The starting design is a 123-residue nanobody directed at a bacterial (S)-ureidoglycine aminohydrolase cupin domain-containing protein.

Target sequence: MPEISIQKQCAGLTDLVNVESFGEPIGDLPLQTDNGFYSEGNMICGTWECDPGKLQLDLDVTEFCHLLEGHWKFVSESGQVSEVKAGDSWVFPRGWKGTAEVIEKVRKVYMMITD

Starting design: DVQLVESGGGLVQPGGSLRLSCAASGFTSSINGMGWFRQAPGKEREFIGAIIVAFGMKFYAVSEWGRFTISRDNSKNTLYLQMNSLRPEDTAVYYCAAGLKGRNLDVEDSDYWGQGTLVTVSS

Predicted starting complex, target first:
Amino acid sequence: MPEISIQKQCAGLTDLVNVESFGEPIGDLPLQTDNGFYSEGNMICGTWECDPGKLQLDLDVTEFCHLLEGHWKFVSESGQVSEVKAGDSWVFPRGWKGTAEVIEKVRKVYMMITD
Amino acid sequence: DVQLVESGGGLVQPGGSLRLSCAASGFTSSINGMGWFRQAPGKEREFIGAIIVAFGMKFYAVSEWGRFTISRDNSKNTLYLQMNSLRPEDTAVYYCAAGLKGRNLDVEDSDYWGQGTLVTVSS
């Protein structure tokens, strides 16, 4: 029987661990940390944190995100500019390519889905 | 019915490098992740790092940041641990584990363990 998985007080977590970068750094590699609470089949959920820095992204999954803290700017390969701040939610659609600049240290909750 | 066999351990001098392998057999699609742990004499088993199989997502203990790299050969069901800049305190038995439901650092979530391979770092 599948059961409910809960990650409590995501904004207050202190036990995040190093995770390999989700993209190629432009400049210095920002520290990235993560705490996952769900990993079944084609879905993974967790909390992720990243120091200020800039990454080139080439995403092959769909990802729902909700920002708990910080300020993040995205520029797609086609030139669309998007910005998110604490309280915002967004979706990275599969195949999204562009740059992601962490302006102020970010923490997000997320759900990734692959095929 | 999953078996994990570690290899590649041995004696290495401080500052050296070593690559460990973990061959998985009897594998089923129920395995969500694989990881490396180690246990030094008289100490508790500690987490080194893990990979979530479906996503290729890799996690590392903070103390191992930058020195150790985990990788997996998708075609051979083989997990690797590349260890660089080895120190005497890295001396331990290194274990491969699989099943990591709930992922990350929870040793109790691992369903399968290898017998371990000894790494000795000594000048």

Every structure and outcome here is a computer prediction, untested by experiment. Numbering runs sequentially along each chain, with no antibody scheme, and residues belong to the binder unless marked as the target's.

CDR2 supplies much of the starting interface. F55 nestles among target N42, M43, I44, V61, M112 and T114, M57 meets target V19 and F22, K58 pairs with target E20, and F59 covers target V17, V19 and D34. Framework residues Y60 and W65 contact target N18. N32 in CDR1 reaches target S39, while N104 and L105 in CDR3 reach target G36 and V17.

## Variant 1: positions 102 and 105

Problem: Is there any binding penalty from G102->M with L105->M?

Solution: Yes, a penalty is predicted. In CDR3, G102 grazes target G36 and F37, and L105 rests on target V17. The variant cannot be placed reliably on the target, so its contacts are unknown. Methionine may crowd the space around the glycine, but either substitution could be responsible.

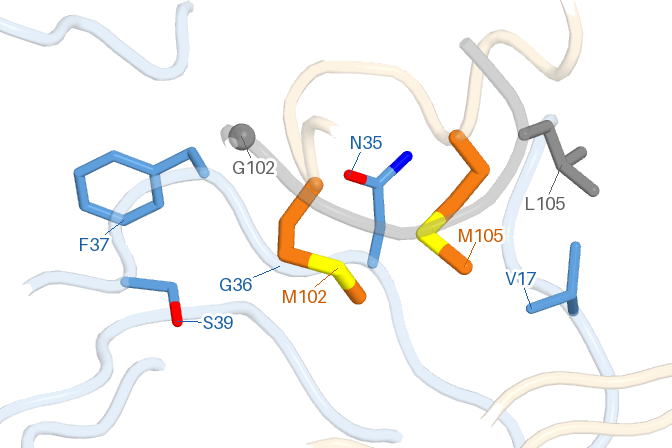
G102->M and L105->M near target V17, G36 and F37, with old side chains gray, new ones orange and target residues blue. Only one of the repeated predictions is pictured each time, with dashes for its possible hydrogen bonds; the text counts only contacts that most of the models share.

## Variant 2: positions 32, 52 and 55

Problem: Do N32->D, I52->L and F55->V bring about stronger binding than the starting design's?

Solution: No, predicted binding weakens. N32 hydrogen-bonds to the backbone of target S39, I52 in CDR2 skims target S39 and I44, and F55 fills a largely hydrophobic pocket. No dependable pose emerges afterward. Valine may underfill the pocket, though its effect cannot be separated from the others.

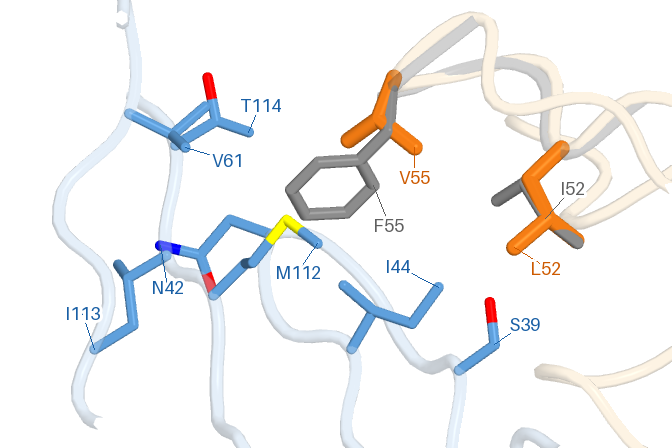
F55->V and I52->L, overlaid on the earlier pose, near target S39, I44, V61 and M112.

## Variant 3: position 105

Problem: What happens to binding if we go with L105->D?

Solution: It is predicted to get weaker. Leucine lies against target V17, whereas the aspartate variant has no clear placement. A charged group is probably a poor neighbor for that nonpolar side chain.

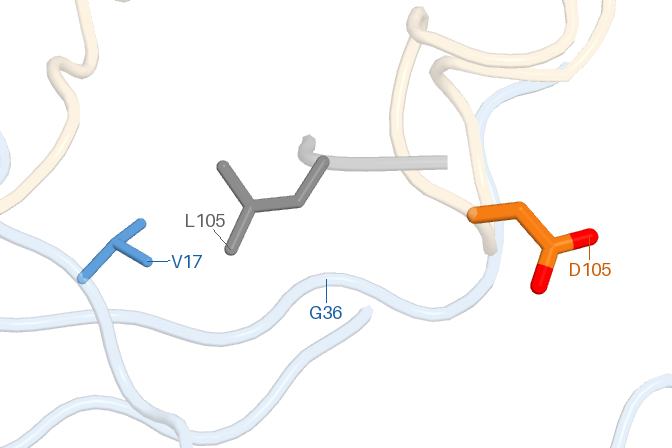
L105->D, overlaid on the earlier pose, beside target V17 and G36.

## Variant 4: position 58

Problem: Is binding to the target diminished in the K58->N variant?

Solution: Yes, modelled binding is diminished. K58 holds target E20 through packing, a salt bridge and a hydrogen bond between backbones. Asparagine is shorter and uncharged, which may explain why the pose becomes uncertain.

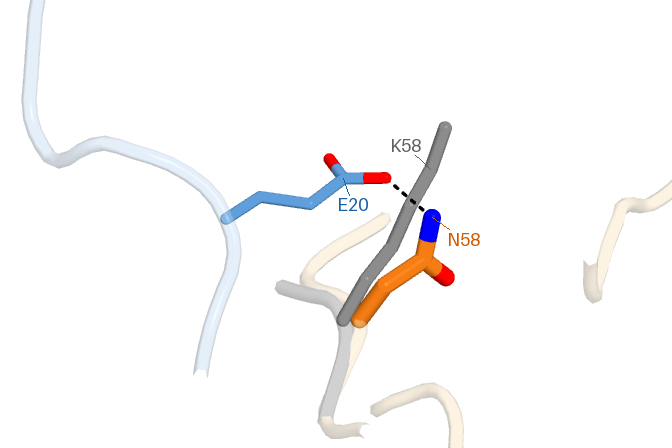
K58->N beside target E20.

## Variant 5: position 55

Problem: Does F55->H carry any binding penalty?

Solution: Yes, it carries a predicted penalty, and the binder's position becomes doubtful. Histidine keeps a ring, but a smaller, more polar one that likely suits target I44, V61 and M112 less well than phenylalanine does.

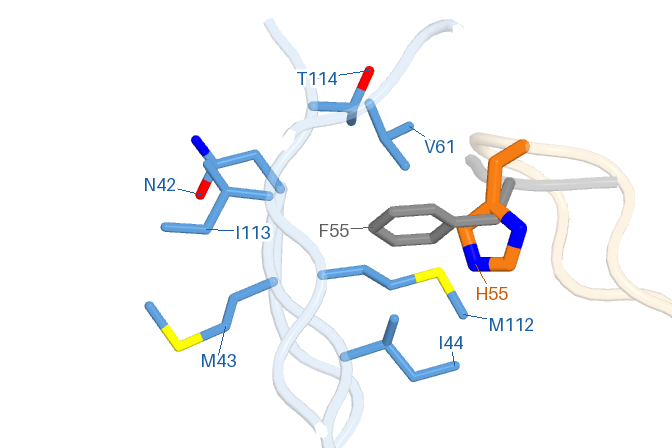
F55->H, overlaid on the earlier pose, among target I44, V61 and M112.

## Variant 6: position 104

Problem: Does N104->Y bring about stronger binding than the starting design's?

Solution: Yes, stronger binding is predicted. This CDR3 position trades a hydrogen bond to the backbone of target G36 for packing against target V17. The broad ring plausibly covers nonpolar surface that asparagine cannot. This variant becomes the current lead.

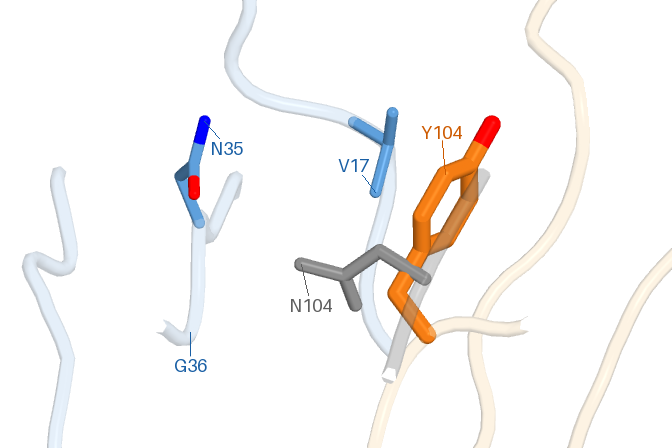
N104->Y near target V17, N35 and G36.

## Variant 7: position 59

Problem: What happens to binding if the current lead takes F59->S?

Solution: Computed binding gets much weaker. F59 spans target V17, V19 and D34, all on strands, and no trustworthy pose remains with serine. A small polar side chain probably leaves this patch uncovered.

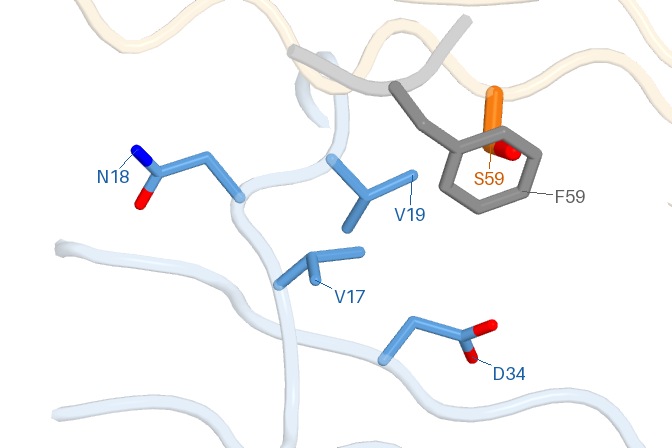
F59->S, overlaid on the earlier pose, near target V17, V19 and D34.

## Variant 8: positions 55 and 59

Problem: Is binding diminished in the variant with F55->L and F59->I?

Solution: Yes, it is predicted to be greatly diminished. The rings in the target's I44 pocket and on its V17 and V19 patch are both gone, and the new contacts are unresolved. Hydrophobicity alone seems insufficient in at least one of these places.

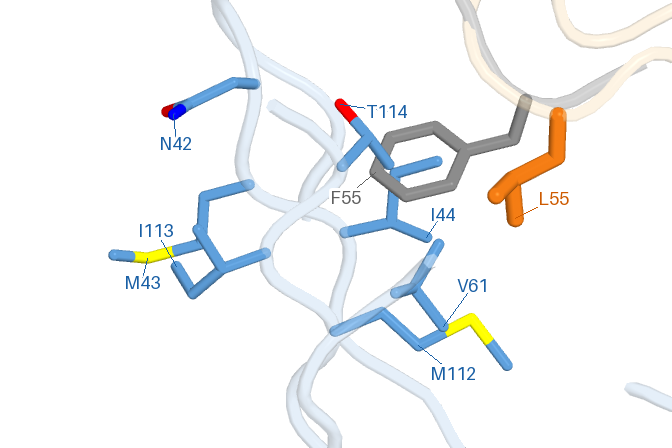
F55->L among target I44, V61 and M112.

## Variant 9: position 103

Problem: Any binding penalty from R103->K?

Solution: Yes, a penalty is expected. R103 in CDR3 forms a salt bridge with target D34 and leans on target G36 and S39. Lysine keeps the charge yet yields no reliable pose, suggesting that arginine's reach or flat tip matters in this version of the loop.

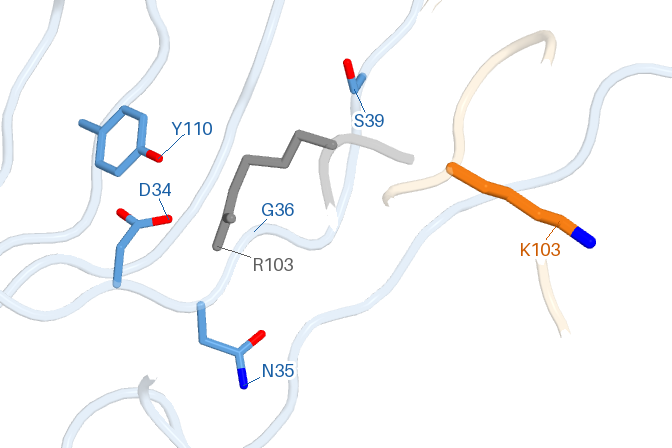
R103->K, overlaid on the earlier pose, near target D34, G36 and S39.

## Variant 10: positions 59, 101 and 103

Problem: Do F59->M, K101->E and R103->K give stronger binding than the current lead's?

Solution: No, predicted binding weakens sharply, with no settled placement. The variant gives up the ring over target V17 and V19 and the arginine paired with target D34. K101 in CDR3 lightly brushes target S39 and E40, so a glutamate there might be repelled. The share of each substitution is unknown.

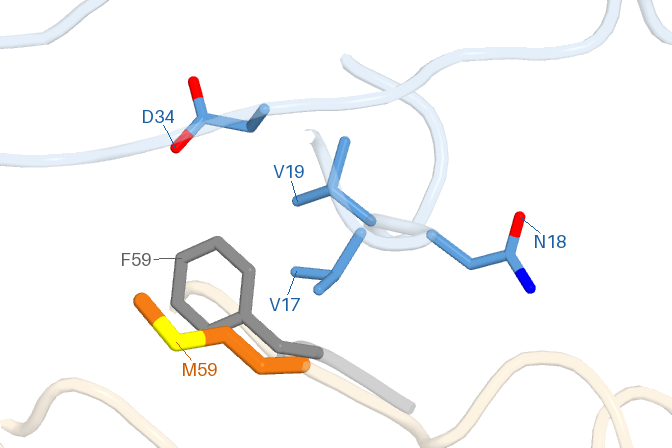
F59->M, overlaid on the earlier pose, near target V17, V19 and D34.

## Variant 11: position 58

Problem: What happens to binding with K58->T?

Solution: Modelled binding gets far weaker, and the pose is uncertain. Like asparagine, threonine lacks the length and positive charge that lysine offers target E20, a likely reason for both losses.

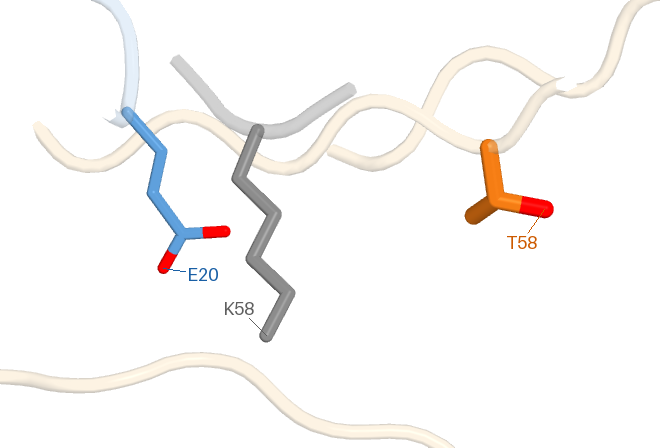
K58->T, overlaid on the earlier pose, beside target E20.

## Variant 12: positions 55 and 58

Problem: Is binding diminished when F55->S accompanies K58->R?

Solution: Yes, a large drop is predicted, and the new contacts cannot be assigned. Arginine could in principle still pair with target E20, whereas serine can hardly fill the pocket around target I44. That makes serine the likelier cause, but neither is tested alone.

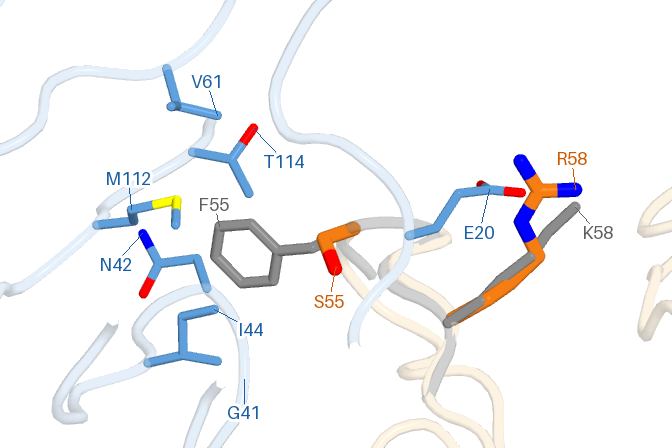
F55->S and K58->R, overlaid on the earlier pose, near target E20, I44, V61 and M112.

## Variant 13: positions 103 and 105

Problem: Any binding penalty from R103->K together with L105->T?

Solution: None; the prediction is a bonus. The salt bridge from position 103 moves from target D34 to target D15. L105 has no lasting contact in the current lead, while T105 just reaches target V17. Elsewhere, Y60 gains packing with target E20, and N32 loses its packing with target S39.

Since R103->K alone is unfavorable, threonine appears to let the loop settle in a way that suits lysine. Both substitutions join the current lead.

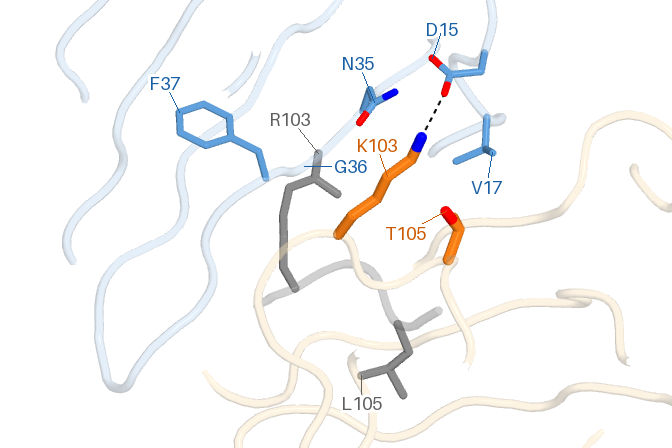
R103->K and L105->T near target D15, V17 and N35, with the old binder overlaid on the new pose.

## Variant 14: position 53

Problem: Does V53->I bring about stronger binding than the current lead's?

Solution: Yes, computed binding is stronger. Neither side chain at this CDR2 position holds a contact with the target, but K103 and Y104 now press against target N35, and T105 hydrogen-bonds to it. The effect looks indirect, and the contacts do not reveal how it arises. I53 is carried forward.

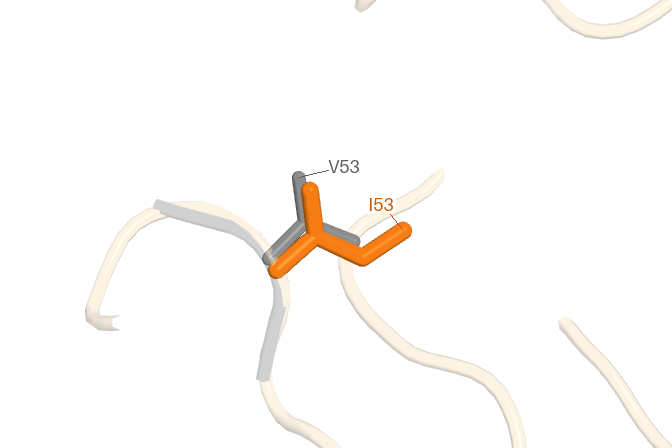
V53->I, with no target residue near enough to draw.

## Variant 15: positions 32, 33 and 110

Problem: What happens to binding if we go with N32->A, G33->M and S110->Y?

Solution: It is predicted to improve. Position 32 exchanges hydrogen bonds with target S39 for packing against target E40, while positions 33 in CDR1 and 110 in CDR3 make no consistent target contact before or after. A54 now meets target N42, and K101 meets target Y38 and E40. Meanwhile F47 leaves target V17, and K103 lets go of target D15 and N35.

The loops seem to resettle along target Y38 to N42, though no single substitution can take the credit. All three enter the current lead.

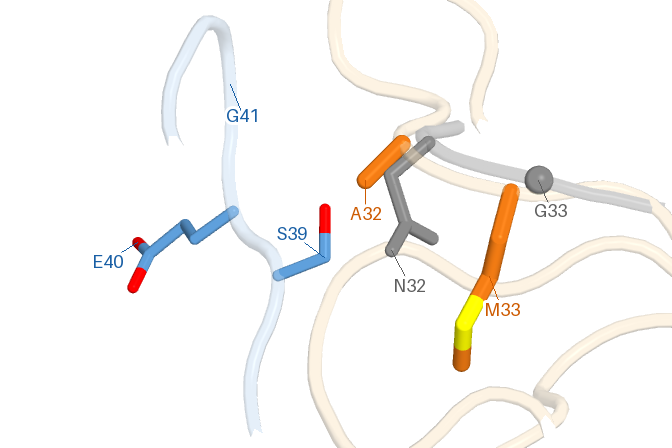
N32->A and G33->M near target S39, E40 and G41.

## Variant 16: position 55

Problem: Is binding diminished in the F55->Y variant?

Solution: Yes, predicted binding falls steeply. Tyrosine adds hydrogen bonds to the backbone of target N42, M112, I113 and T114, and A32 picks up target S39, but the ring stops packing against target M43 and I113. Burying the hydroxyl may cost more in fit and lost hydration than those bonds repay.

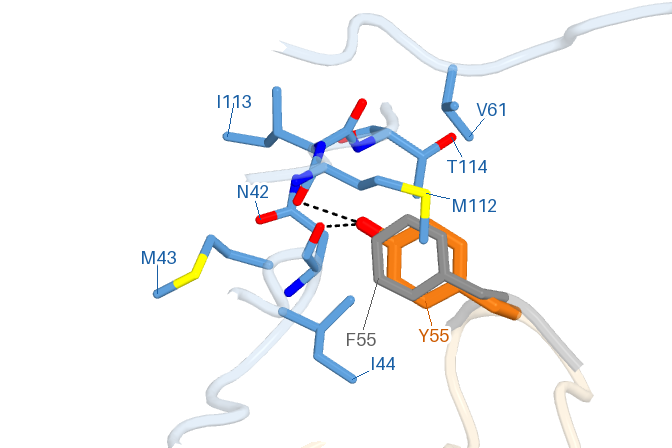
F55->Y among target N42, M43, M112, I113 and T114.

## Variant 17: positions 56 and 107

Problem: Any binding penalty from G56->K with V107->P?

Solution: Essentially none is predicted, and no bonus either. Position 56 in CDR2 and position 107 in CDR3 lack stable target contacts in both designs. F47 regains target V17 without evident benefit, and the current lead stays as it is.

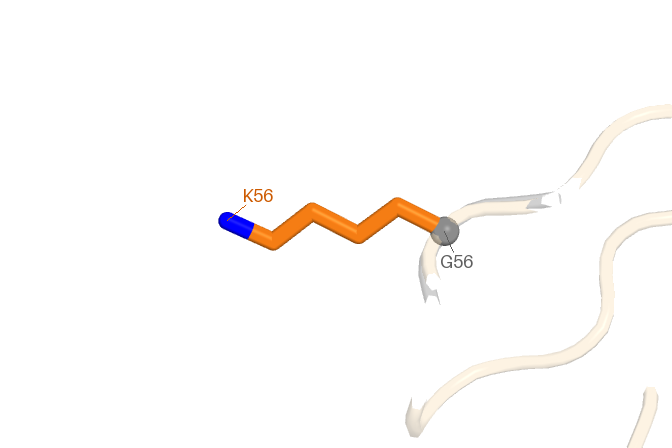
G56->K, with no target residue near enough to draw.

## What this target wants

The best design is variant 15, predicted to bind far better than the start. It carries N32->A, G33->M, V53->I, R103->K, N104->Y, L105->T and S110->Y.

Final design: DVQLVESGGGLVQPGGSLRLSCAASGFTSSIAMMGWFRQAPGKEREFIGAIIIAFGMKFYAVSEWGRFTISRDNSKNTLYLQMNSLRPEDTAVYYCAAGLKGKYTDVEDYDYWGQGTLVTVSS

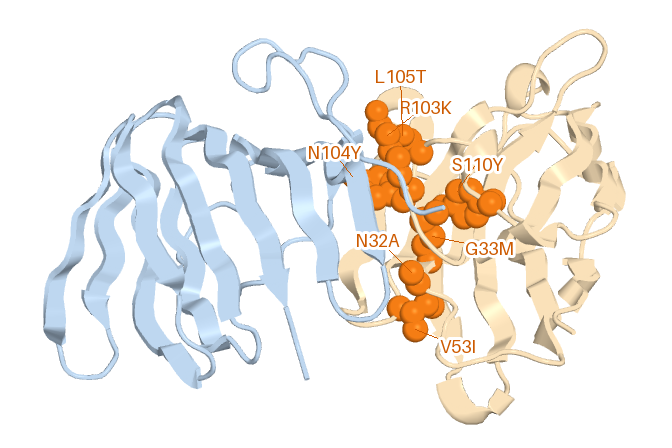
The final complex, with the target pale blue, the binder pale orange and side chains that differ from the start as orange spheres.

The predictions favor three aromatic anchors: F55 in the pocket lined by target I44, V61 and M112, F59 across target V17 and V19, and Y104. In the final design, that tyrosine lies against target V17, G36 and I44 and hydrogen-bonds to target D34 and G36.

They also favor backbone pairing, of K58 with target E20, Y60 with target N18, and G102 with target S39. Lysine is preferred at 58 over shorter neutral residues, although its salt bridge is absent from the final pose. At 103, lysine is favored with T105 but not with L105, so these neighbors are best judged together.

The predictions argue against histidine or tyrosine at 55, serine at 59 and aspartate at 105. Every variant that replaces either anchoring phenylalanine fares worse, even one that gains hydrogen bonds.